The target is a flavin reductase from Micromonospora. Its binding site consists of a loop with exposed backbone groups, flanked by helices that carry both acidic and basic side chains.

Target sequence: MPATRWRTRGGPPVAHTATGPSWRCDACGQDWPCPALRAIPTDAARRATLIPEFSRITRRAIRDLRGRPGGPDPVAVVRRFLWFLPLTDEEARAIALRLR

Starting antibody Fv: VH: EVQLVQSGAEVKKPGASVKVSCKASGYTFTGDYFHWVRQAPGQGLEWIGGILLMIDFTKYRRKFQGRVTMTADTSTSTVYMELSSLRSEDTAVYYCTRVMLTVIGRAIDYWGQGTLVTVSS VL: DVQVTQSPSSLSASVGDRVTITCRSSQSLINYRGNNVLSWYLHKPGKAPQLLIYGASTRASGVPDRFSGSGSGTDFTLTISSLQPEDFATYYCLQQRTYPGTFGQGTKVEIK

The two are predicted to dock like this:
């Protein structure tokens, strides 16, 4: 059972999961988090659960995705993996520095 | 259900400091932003600064840089704003606010009742 | 800093009138997700401001449908389709696309 997976609200577990180093969705093949995962509710209670979990995932994703030719900078990774937070540039930079 | 309850009105002399408290209730005190906004008599709303607790991020408007400090105590669900070297133009109602962060955007969804700070000799 | 300018600064209107307030930003308010980070507030003396609209066009919970927001990028409009007695107030737009957050100067809607 992958500990980094997220379930859709109120239904059976959805296999929209991924692991590094590619971070592509196991179910739909799109870059993960995929559209199906991003559609889950993100109210305040849900965000409190998502933040610590996805912070750990983001740290791994920064490691996996950086350092390649043409690879995204850590800020872009933060924005992708913390999709539920509409971060300003300054906020995303601060998070990226903390998660390195 | 969500409430932001601020400390009471204060009268201060020029050069003094004021510390306004804002206690949050009705929800889990986690990763949301808290901003402080003020309104001087006859003026519009002015953003002072904000704090995002989850990442220890704080940002102040330049005109307040060096005179304002924003802090929080998660154990009491309370945020604070301290403004030092007070001047008469700092007379205003100070609002504690919570900033809603959603996939669509951000907005101030809850406001405290306001705290009048009067600076006079 | 991003400047946000409201127009008009004040207006006089009667109950039942359609009221339009504009907000113009010195920079695009579209964030990296394609959303406009612009919100509208109503403020009456002696009371805390109230959120009306966020994301340029989304009504906050409990806000009557006579309030609508439109626009994108740099030009935004708040419309009150049929002004009610409780709508006489000062209205503010706020951009939070980038720090510092900046309010428009306000539009006072007064009874004619």
């Amino acid at each position: 059972m992958p500990a980094t997976r997220w379930r859709t609200r109120g239904g059976p577990p959805v296999a929209h999961t991924a692991t590094g180093p590619s971070w592509r969705c196991d179910a739909c093949g799109q870059d993960w988090p995929c559209p199906a995962l991003r559609a889950i509710p993100t109210d305040a209670a849900r965000r409190a659960t998502l933040i610590p979990e996805f912070s750990r995932i983001t740290r791994r994703a920064i490691r996996d995705l950086r350092g390649r030719p043409g690879g995204p900078d850590p800020v872009a990774v933060v924005r992708r993996f913390l999709w539920f937070l509409p971060l300003t540039d300054e906020e995303a930079r601060a998070i990226a520095l903390r998660l390195r | 259900e969500v409430q932001l309850v601020q400390s009471g009105a204060e009268v201060k002399k020029p050069g003094a400091s004021v510390k306004v408290s804002c206690k949050a209730s009705g929800y889990t005190f986690t990763g949301d932003y808290f901003h402080w906004v003020r309104q001087a008599p006859g003026q519009g709303l002015e953003w002072i600064g904000g704090i995002l607790l989850m990442i220890d991020f704080t940002k102040y408007r330049r005109k307040f840089q060096g005179r304002v400090t924003m802090t929080a105590d998660t154990s009491t669900s309370t945020v604070y704003m301290e403004l030092s070297s007070l001047r008469s133009e700092d007379t205003a109602v100070y609002y504690c606010t919570r900033v809603m962060l959603t996939v669509i955007g951000r907005a101030i969804d809850y406001w405290g009742q306001g705290t009048l700070v009067t600076v006079s000799s | 800093d991003v400047q946000v300018t409201q127009s008009p600064s004040s207006l006089s209107a009667s109950v039942g009138d359609r009221v339009t307030i504009t907000c113009r930003s010195s920079q695009s308010l579209i964030n990296y997700r394609g959303n406009n980070v612009l919100s509208w507030y109503l403020h009456k003396p002696g009371k805390a401001p109230q959120l009306l609209i966020y994301g340029a066009s989304t009504r906050a919970s409990g806000v009557p449908d006579r309030f609508s927001g439109s626009g994108s990028g740099t030009d935004f409009t708040l419309t009150i389709s049929s002004l009610q007695p409780e709508d006489f107030a000062t209205y503010y737009c706020l951009q939070q696309r980038t720090y510092p957050g900046t309010f428009g100067q306000g539009t006072k809607v007064e009874i004619k």

Residues are numbered sequentially along each chain. The target loop runs from Trp83 to Thr88 and leads into the acidic Asp89, Glu90 and Glu91, while Arg47 and Ile51 lie on a nearby helix. All structures and binding effects here were computed, and would need experiments to confirm them. Each variant was built on the best design so far, called the template, and compared with it.

## Variant 1: G105T + R33K

The heavy-chain G105T + light-chain R33K variant was predicted to engage the target more strongly than the starting design. In CDR-L1, Lys33 kept the arginine's hydrogen bonds to the backbone of target Trp83 and Leu85, although it gave up packing against Trp83 and Pro86. Neighbouring light-chain Tyr32 gained contact with target Leu87, while heavy-chain Tyr33 lost its packing against target Glu91.

In CDR-H3, Thr105 only grazed target Pro86, as glycine had. Neither mutation can be credited alone, and both entered the template.

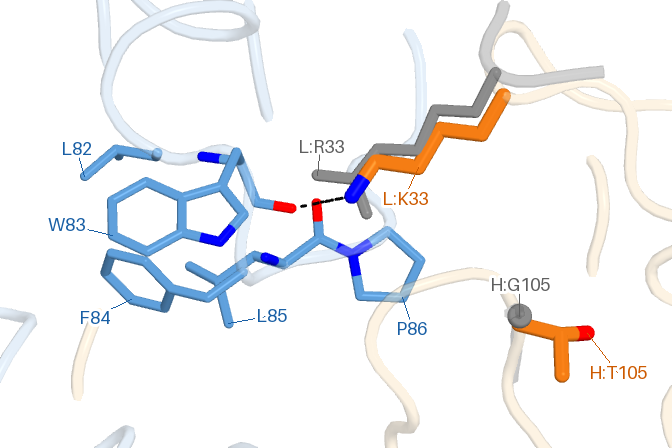
Light-chain R33K + heavy-chain G105T, with old side chains in gray, new ones in orange and target Leu82 to Pro86 in blue. These views use one predicted model apiece and draw its polar contacts as dashes; the text goes by what most predictions agree on, which may be fewer bonds.

## Variant 2: T105W + R106Q

With heavy-chain T105W + R106Q, modelled binding was far weaker than the template's. Arg106 in CDR-H3 had formed a salt bridge with target Glu91 and a hydrogen bond to the Pro86 backbone. The variant could not be placed reliably on the target. Losing the charge is a plausible cause, though the bulky tryptophan may have contributed. The pair was dropped.

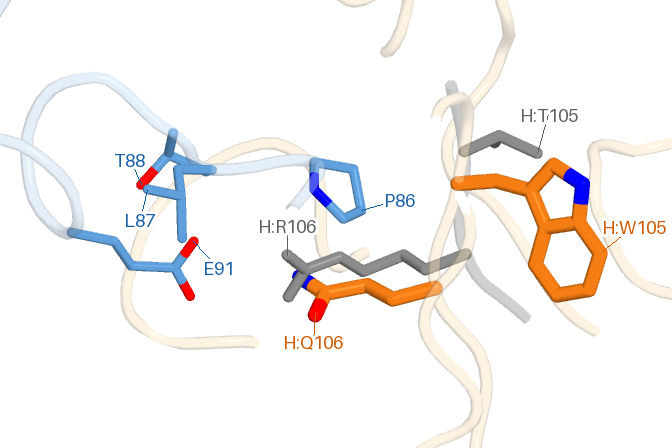
Heavy-chain T105W + R106Q beside target Pro86, Leu87, Thr88 and Glu91.

## Variant 3: T30M + G31D

Under heavy-chain T30M + G31D, the computed interaction was disfavoured. Neither CDR-H1 position had held a steady contact. Afterwards, Met30 still had none, Asp31 brushed target Ala44, and heavy-chain Tyr33 gained a hydrogen bond to target Glu91. These contacts do not explain the decline, and the template stayed unchanged.

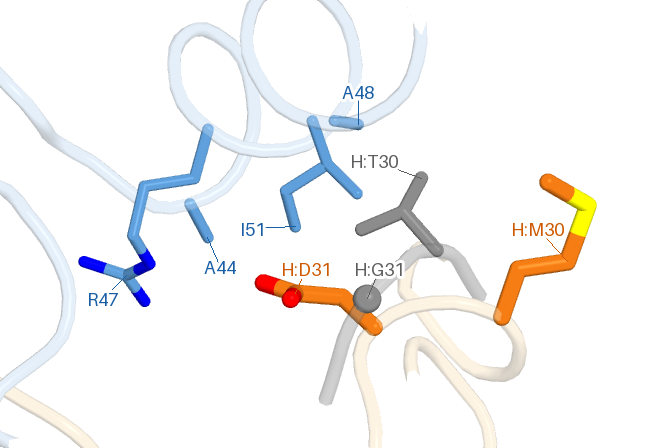
Heavy-chain T30M + G31D with target Ala44, Arg47, Ala48 and Ile51.

## Variant 4: V103L + Y99R

The bottom line on heavy-chain V103L + light-chain Y99R was much poorer predicted binding. Val103 in CDR-H3 had only skimmed the target, whereas Tyr99 in CDR-L3 had rested against target Thr88 and Glu91 and hydrogen-bonded to the latter. Arginine might seem a natural partner for this acidic patch, but no dependable binding geometry emerged. The lost tyrosine is the likelier culprit, although the effects were not separated. Neither mutation was kept.

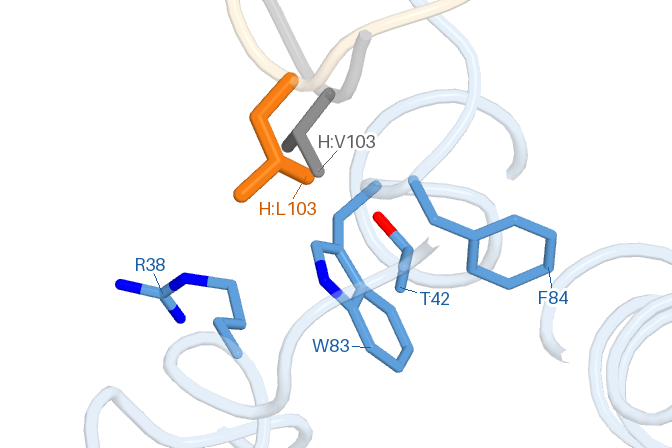
Heavy-chain V103L with target Arg38, Thr42, Trp83 and Phe84.

## Variant 5: R106F

The heavy-chain R106F variant's predicted affinity sank far below the template's. Phenylalanine can neither pair with the charge of target Glu91 nor donate a side-chain hydrogen bond to the Pro86 backbone, as arginine had. The complex again lacked a trustworthy arrangement, this time after a single mutation, suggesting that those polar contacts anchored CDR-H3. Arg106 stayed.

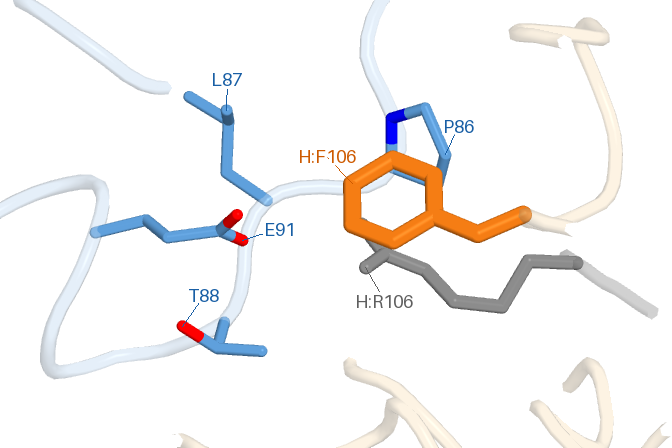
Heavy-chain R106F near target Pro86, Leu87, Thr88 and Glu91.

## Variant 6: K59Y + Y99N

Introducing heavy-chain K59Y + light-chain Y99N brought a decline in modelled binding. In CDR-H2, Tyr59 still lay against target Glu90 but lacked the lysine's salt bridge. Light-chain Asn99 hydrogen-bonded to target Thr88 and touched Glu90, leaving the tyrosine's contacts with Glu91 behind.

Elsewhere, heavy-chain Tyr33 picked up target Glu91, while heavy-chain Phe57 lost contact with Glu90. Either mutation could have loosened the hold on the acidic helix, and both were discarded.

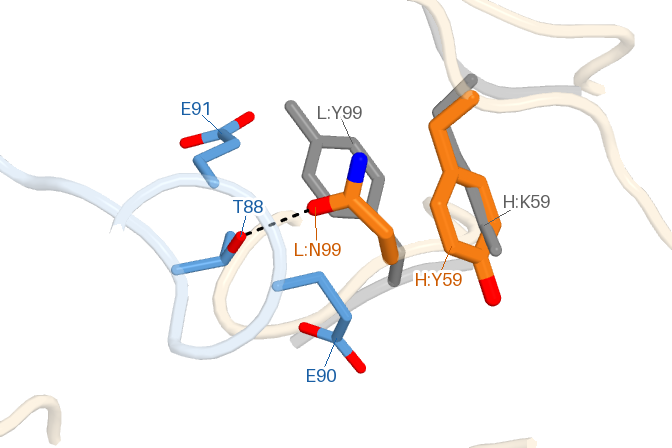
Heavy-chain K59Y + light-chain Y99N with target Thr88, Glu90 and Glu91.

## Variant 7: Y99Q

The light-chain Y99Q variant was computed to engage the target far less strongly than the template. Glutamine preserved the hydrogen bond to target Glu91 and the contact with Thr88, but no longer packed against Glu91. Heavy-chain Arg106 also lost its bond to the target Pro86 backbone, and light-chain Tyr32 its packing against Leu87. A hydrogen bond alone was apparently not enough, and the aromatic ring may have helped seat the surrounding residues. Tyr99 was retained.

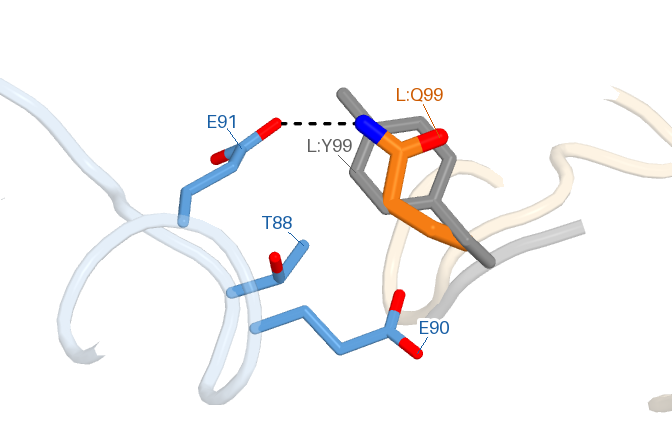
Light-chain Y99Q beside target Thr88, Glu90 and Glu91.

## Variant 8: N35A

With light-chain N35A, interaction with the target was favoured in the prediction. Neither asparagine nor alanine at this CDR-L1 position made a lasting target contact, so the contacts offer no explanation. An effect on the shape of the antibody loop is one possibility. Ala35 joined the template.

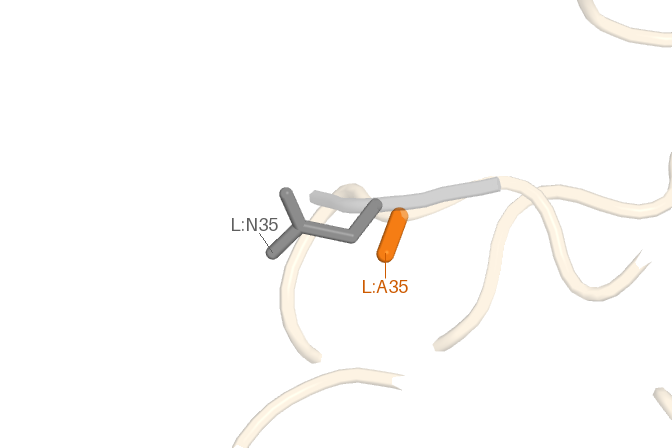
Light-chain N35A, with no target residue close enough to be drawn.

## Variant 9: I104Y + Y32V

The binder carrying heavy-chain I104Y + light-chain Y32V was expected to bind more weakly than the template. Light-chain Tyr32 had packed against target Arg79 and Leu87 and hydrogen-bonded to the backbone of Leu85 and Leu87. Valine, shorter and without a hydroxyl, kept only the Arg79 contact. Heavy-chain position 104 made glancing contact with target Pro86 either way, which points to Y32V as the more probable cause. The pair was set aside.

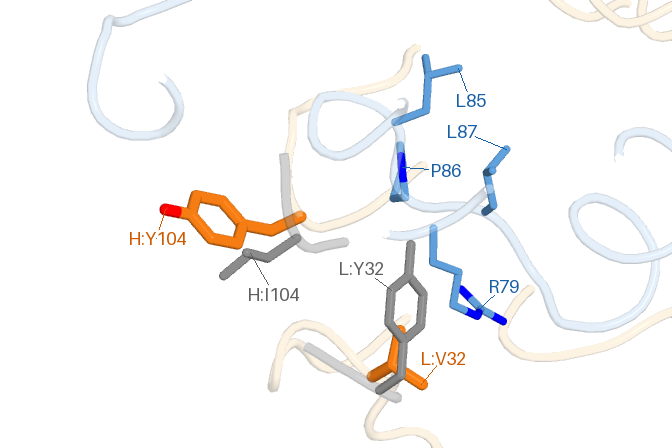
Heavy-chain I104Y + light-chain Y32V with target Arg79, Leu85, Pro86 and Leu87.

## Variant 10: F34T + L52S

For heavy-chain F34T + L52S, the verdict was improved predicted binding. Position 34 in CDR-H1 had no steady target contact before or after, and position 52 in CDR-H2 stayed at the fringe of target Glu91. The gains appeared elsewhere: heavy-chain Thr28 settled against target Ala44 and Ala45, and the backbone of heavy-chain Gly31 hydrogen-bonded to target Arg47. One or both smaller side chains may have let CDR-H1 approach that helix. Both were carried forward.

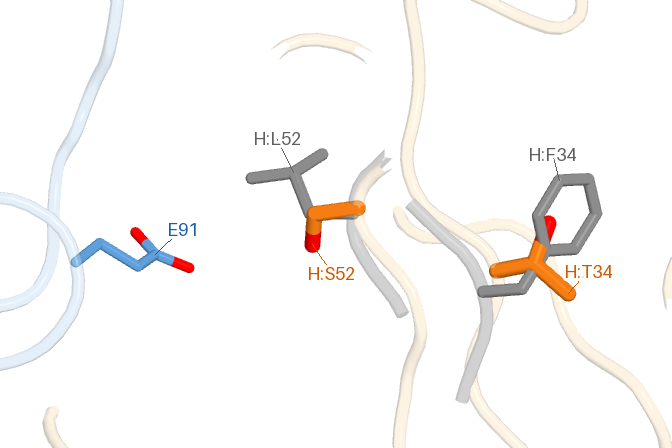
Heavy-chain F34T + L52S with target Glu91.

## Variant 11: K33W

With light-chain K33W, computed affinity fell far below that of the template. Tryptophan leaned on target Pro86 but lost the lysine's hydrogen bonds to the Trp83 and Leu85 backbone. Light-chain Tyr32 also lost its bonds to the target backbone and its packing against Leu87. The loop's carbonyls seem to suit a flexible, positively charged donor such as lysine or arginine better than a bulky ring. Lys33 remained.

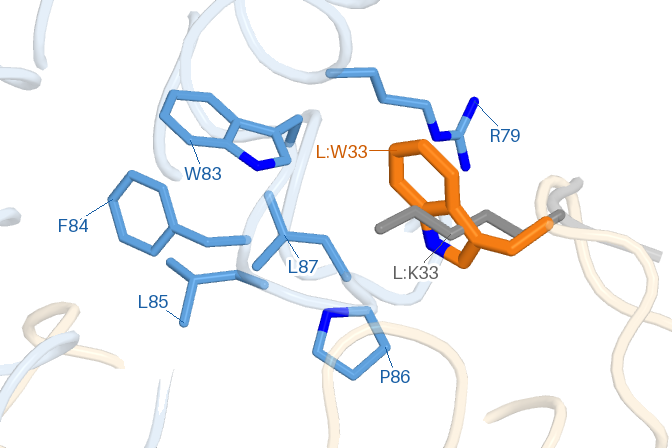
Light-chain K33W alongside target Arg79 and Trp83 to Leu87.

## Variant 12: M54L

Introducing heavy-chain M54L gave no real shift in predicted binding. Methionine in CDR-H2 had touched target Arg47, Ile51 and Leu85. Leucine kept the first two and traded Leu85 for Ala48, while heavy-chain Tyr33 gained a hydrogen bond to target Glu91. This patch appeared to accept either hydrophobic side chain, and the template kept Met54.

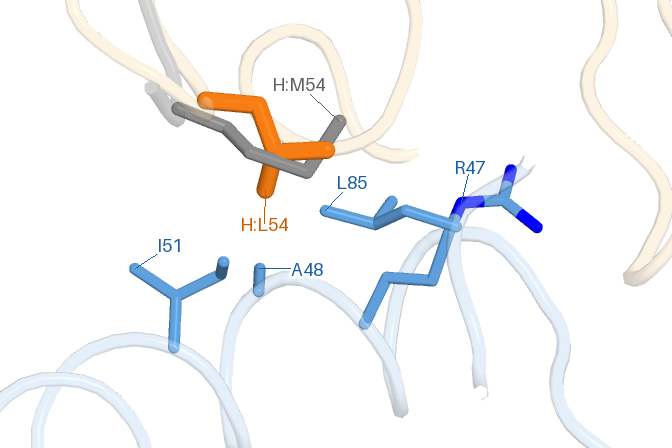
Heavy-chain M54L among target Arg47, Ala48, Ile51 and Leu85.

## Variant 13: Y33H

The heavy-chain Y33H variant was modelled as engaging the target about as strongly as the template. This CDR-H1 tyrosine had made only marginal contact with target Leu87 and Glu91, whereas histidine hydrogen-bonded to Glu91. However, heavy-chain Met54 and Leu101 both lost packing against target Arg47, perhaps offsetting the gain. The mutation was not adopted.

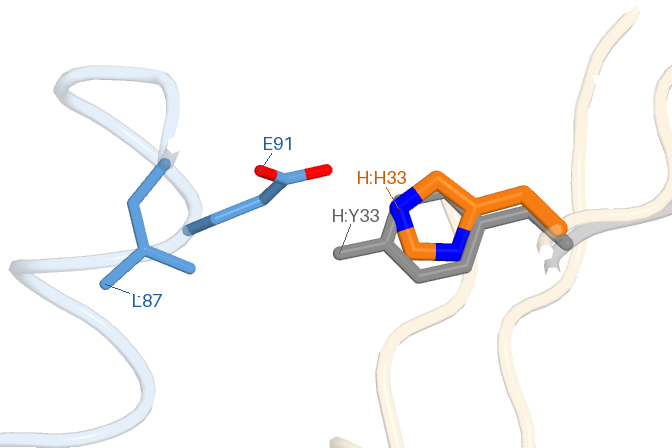
Heavy-chain Y33H near target Leu87 and Glu91.

## Variant 14: V103T

With heavy-chain V103T, the binder was predicted to bind about as well as the template. Valine had lightly brushed target Trp83 to Pro86, and the similarly shaped threonine packed against Trp83. The closer contact brought no clear benefit, suggesting a peripheral role for this CDR-H3 side chain. Val103 stayed in place.

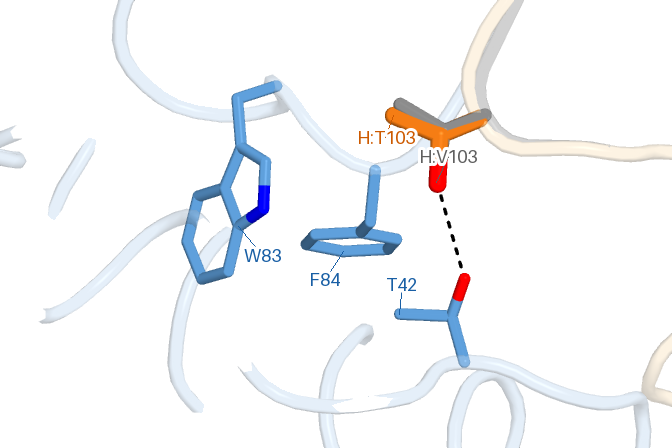
Heavy-chain V103T with target Thr42, Trp83 and Phe84.

## Variant 15: D32T

Under heavy-chain D32T, the modelled interaction was essentially unaffected. Asp32 in CDR-H1 had formed a salt bridge with target Arg47, which threonine scarcely reached. Either that bridge contributed little, or a new hydrogen bond from heavy-chain Tyr33 to target Glu91 made up for it. The template kept Asp32.

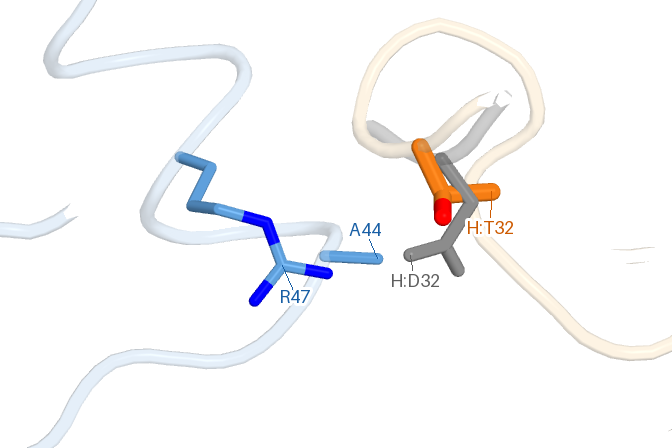
Heavy-chain D32T beside target Ala44 and Arg47.

## The best design and what the target wants

Variant 10 was the best design overall, with far better predicted binding than the start. It carried heavy-chain F34T + L52S + G105T and light-chain R33K + N35A.

Final sequence: VH: EVQLVQSGAEVKKPGASVKVSCKASGYTFTGDYTHWVRQAPGQGLEWIGGISLMIDFTKYRRKFQGRVTMTADTSTSTVYMELSSLRSEDTAVYYCTRVMLTVITRAIDYWGQGTLVTVSS VL: DVQVTQSPSSLSASVGDRVTITCRSSQSLINYKGANVLSWYLHKPGKAPQLLIYGASTRASGVPDRFSGSGSGTDFTLTISSLQPEDFATYYCLQQRTYPGTFGQGTKVEIK

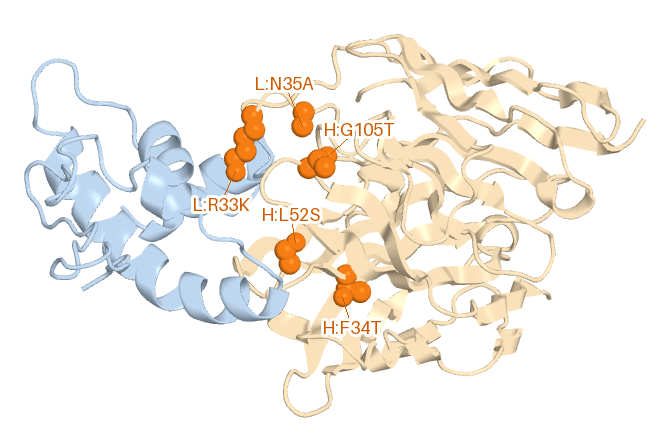
The final complex, with the target in pale blue, the binder in pale orange and side chains that differ from the start as orange spheres.

Along the target loop, the predictions favour side chains that donate hydrogen bonds to the backbone. Light-chain Tyr32 and Lys33 served target Trp83, Leu85 and Leu87, and heavy-chain Arg106 reached Pro86. At the acidic helix they favour positive charge together with aromatic packing, especially heavy-chain Arg106 and light-chain Tyr99 at target Glu91. Heavy-chain Lys59 and light-chain Arg97 added salt bridges to target Glu90 and Asp89, respectively, though neither was tested alone.

The region around target Arg47 looked more forgiving, accepting methionine or leucine at heavy-chain position 54 and aspartate or threonine at position 32. The predictions also favour smaller residues just off the interface, at light-chain position 35 and at heavy-chain positions 34 and 52 taken together. They argue against removing the charge of heavy-chain Arg106, putting a bulky ring at light-chain position 33, or replacing light-chain Tyr99 or, less certainly, Tyr32 with a non-aromatic residue.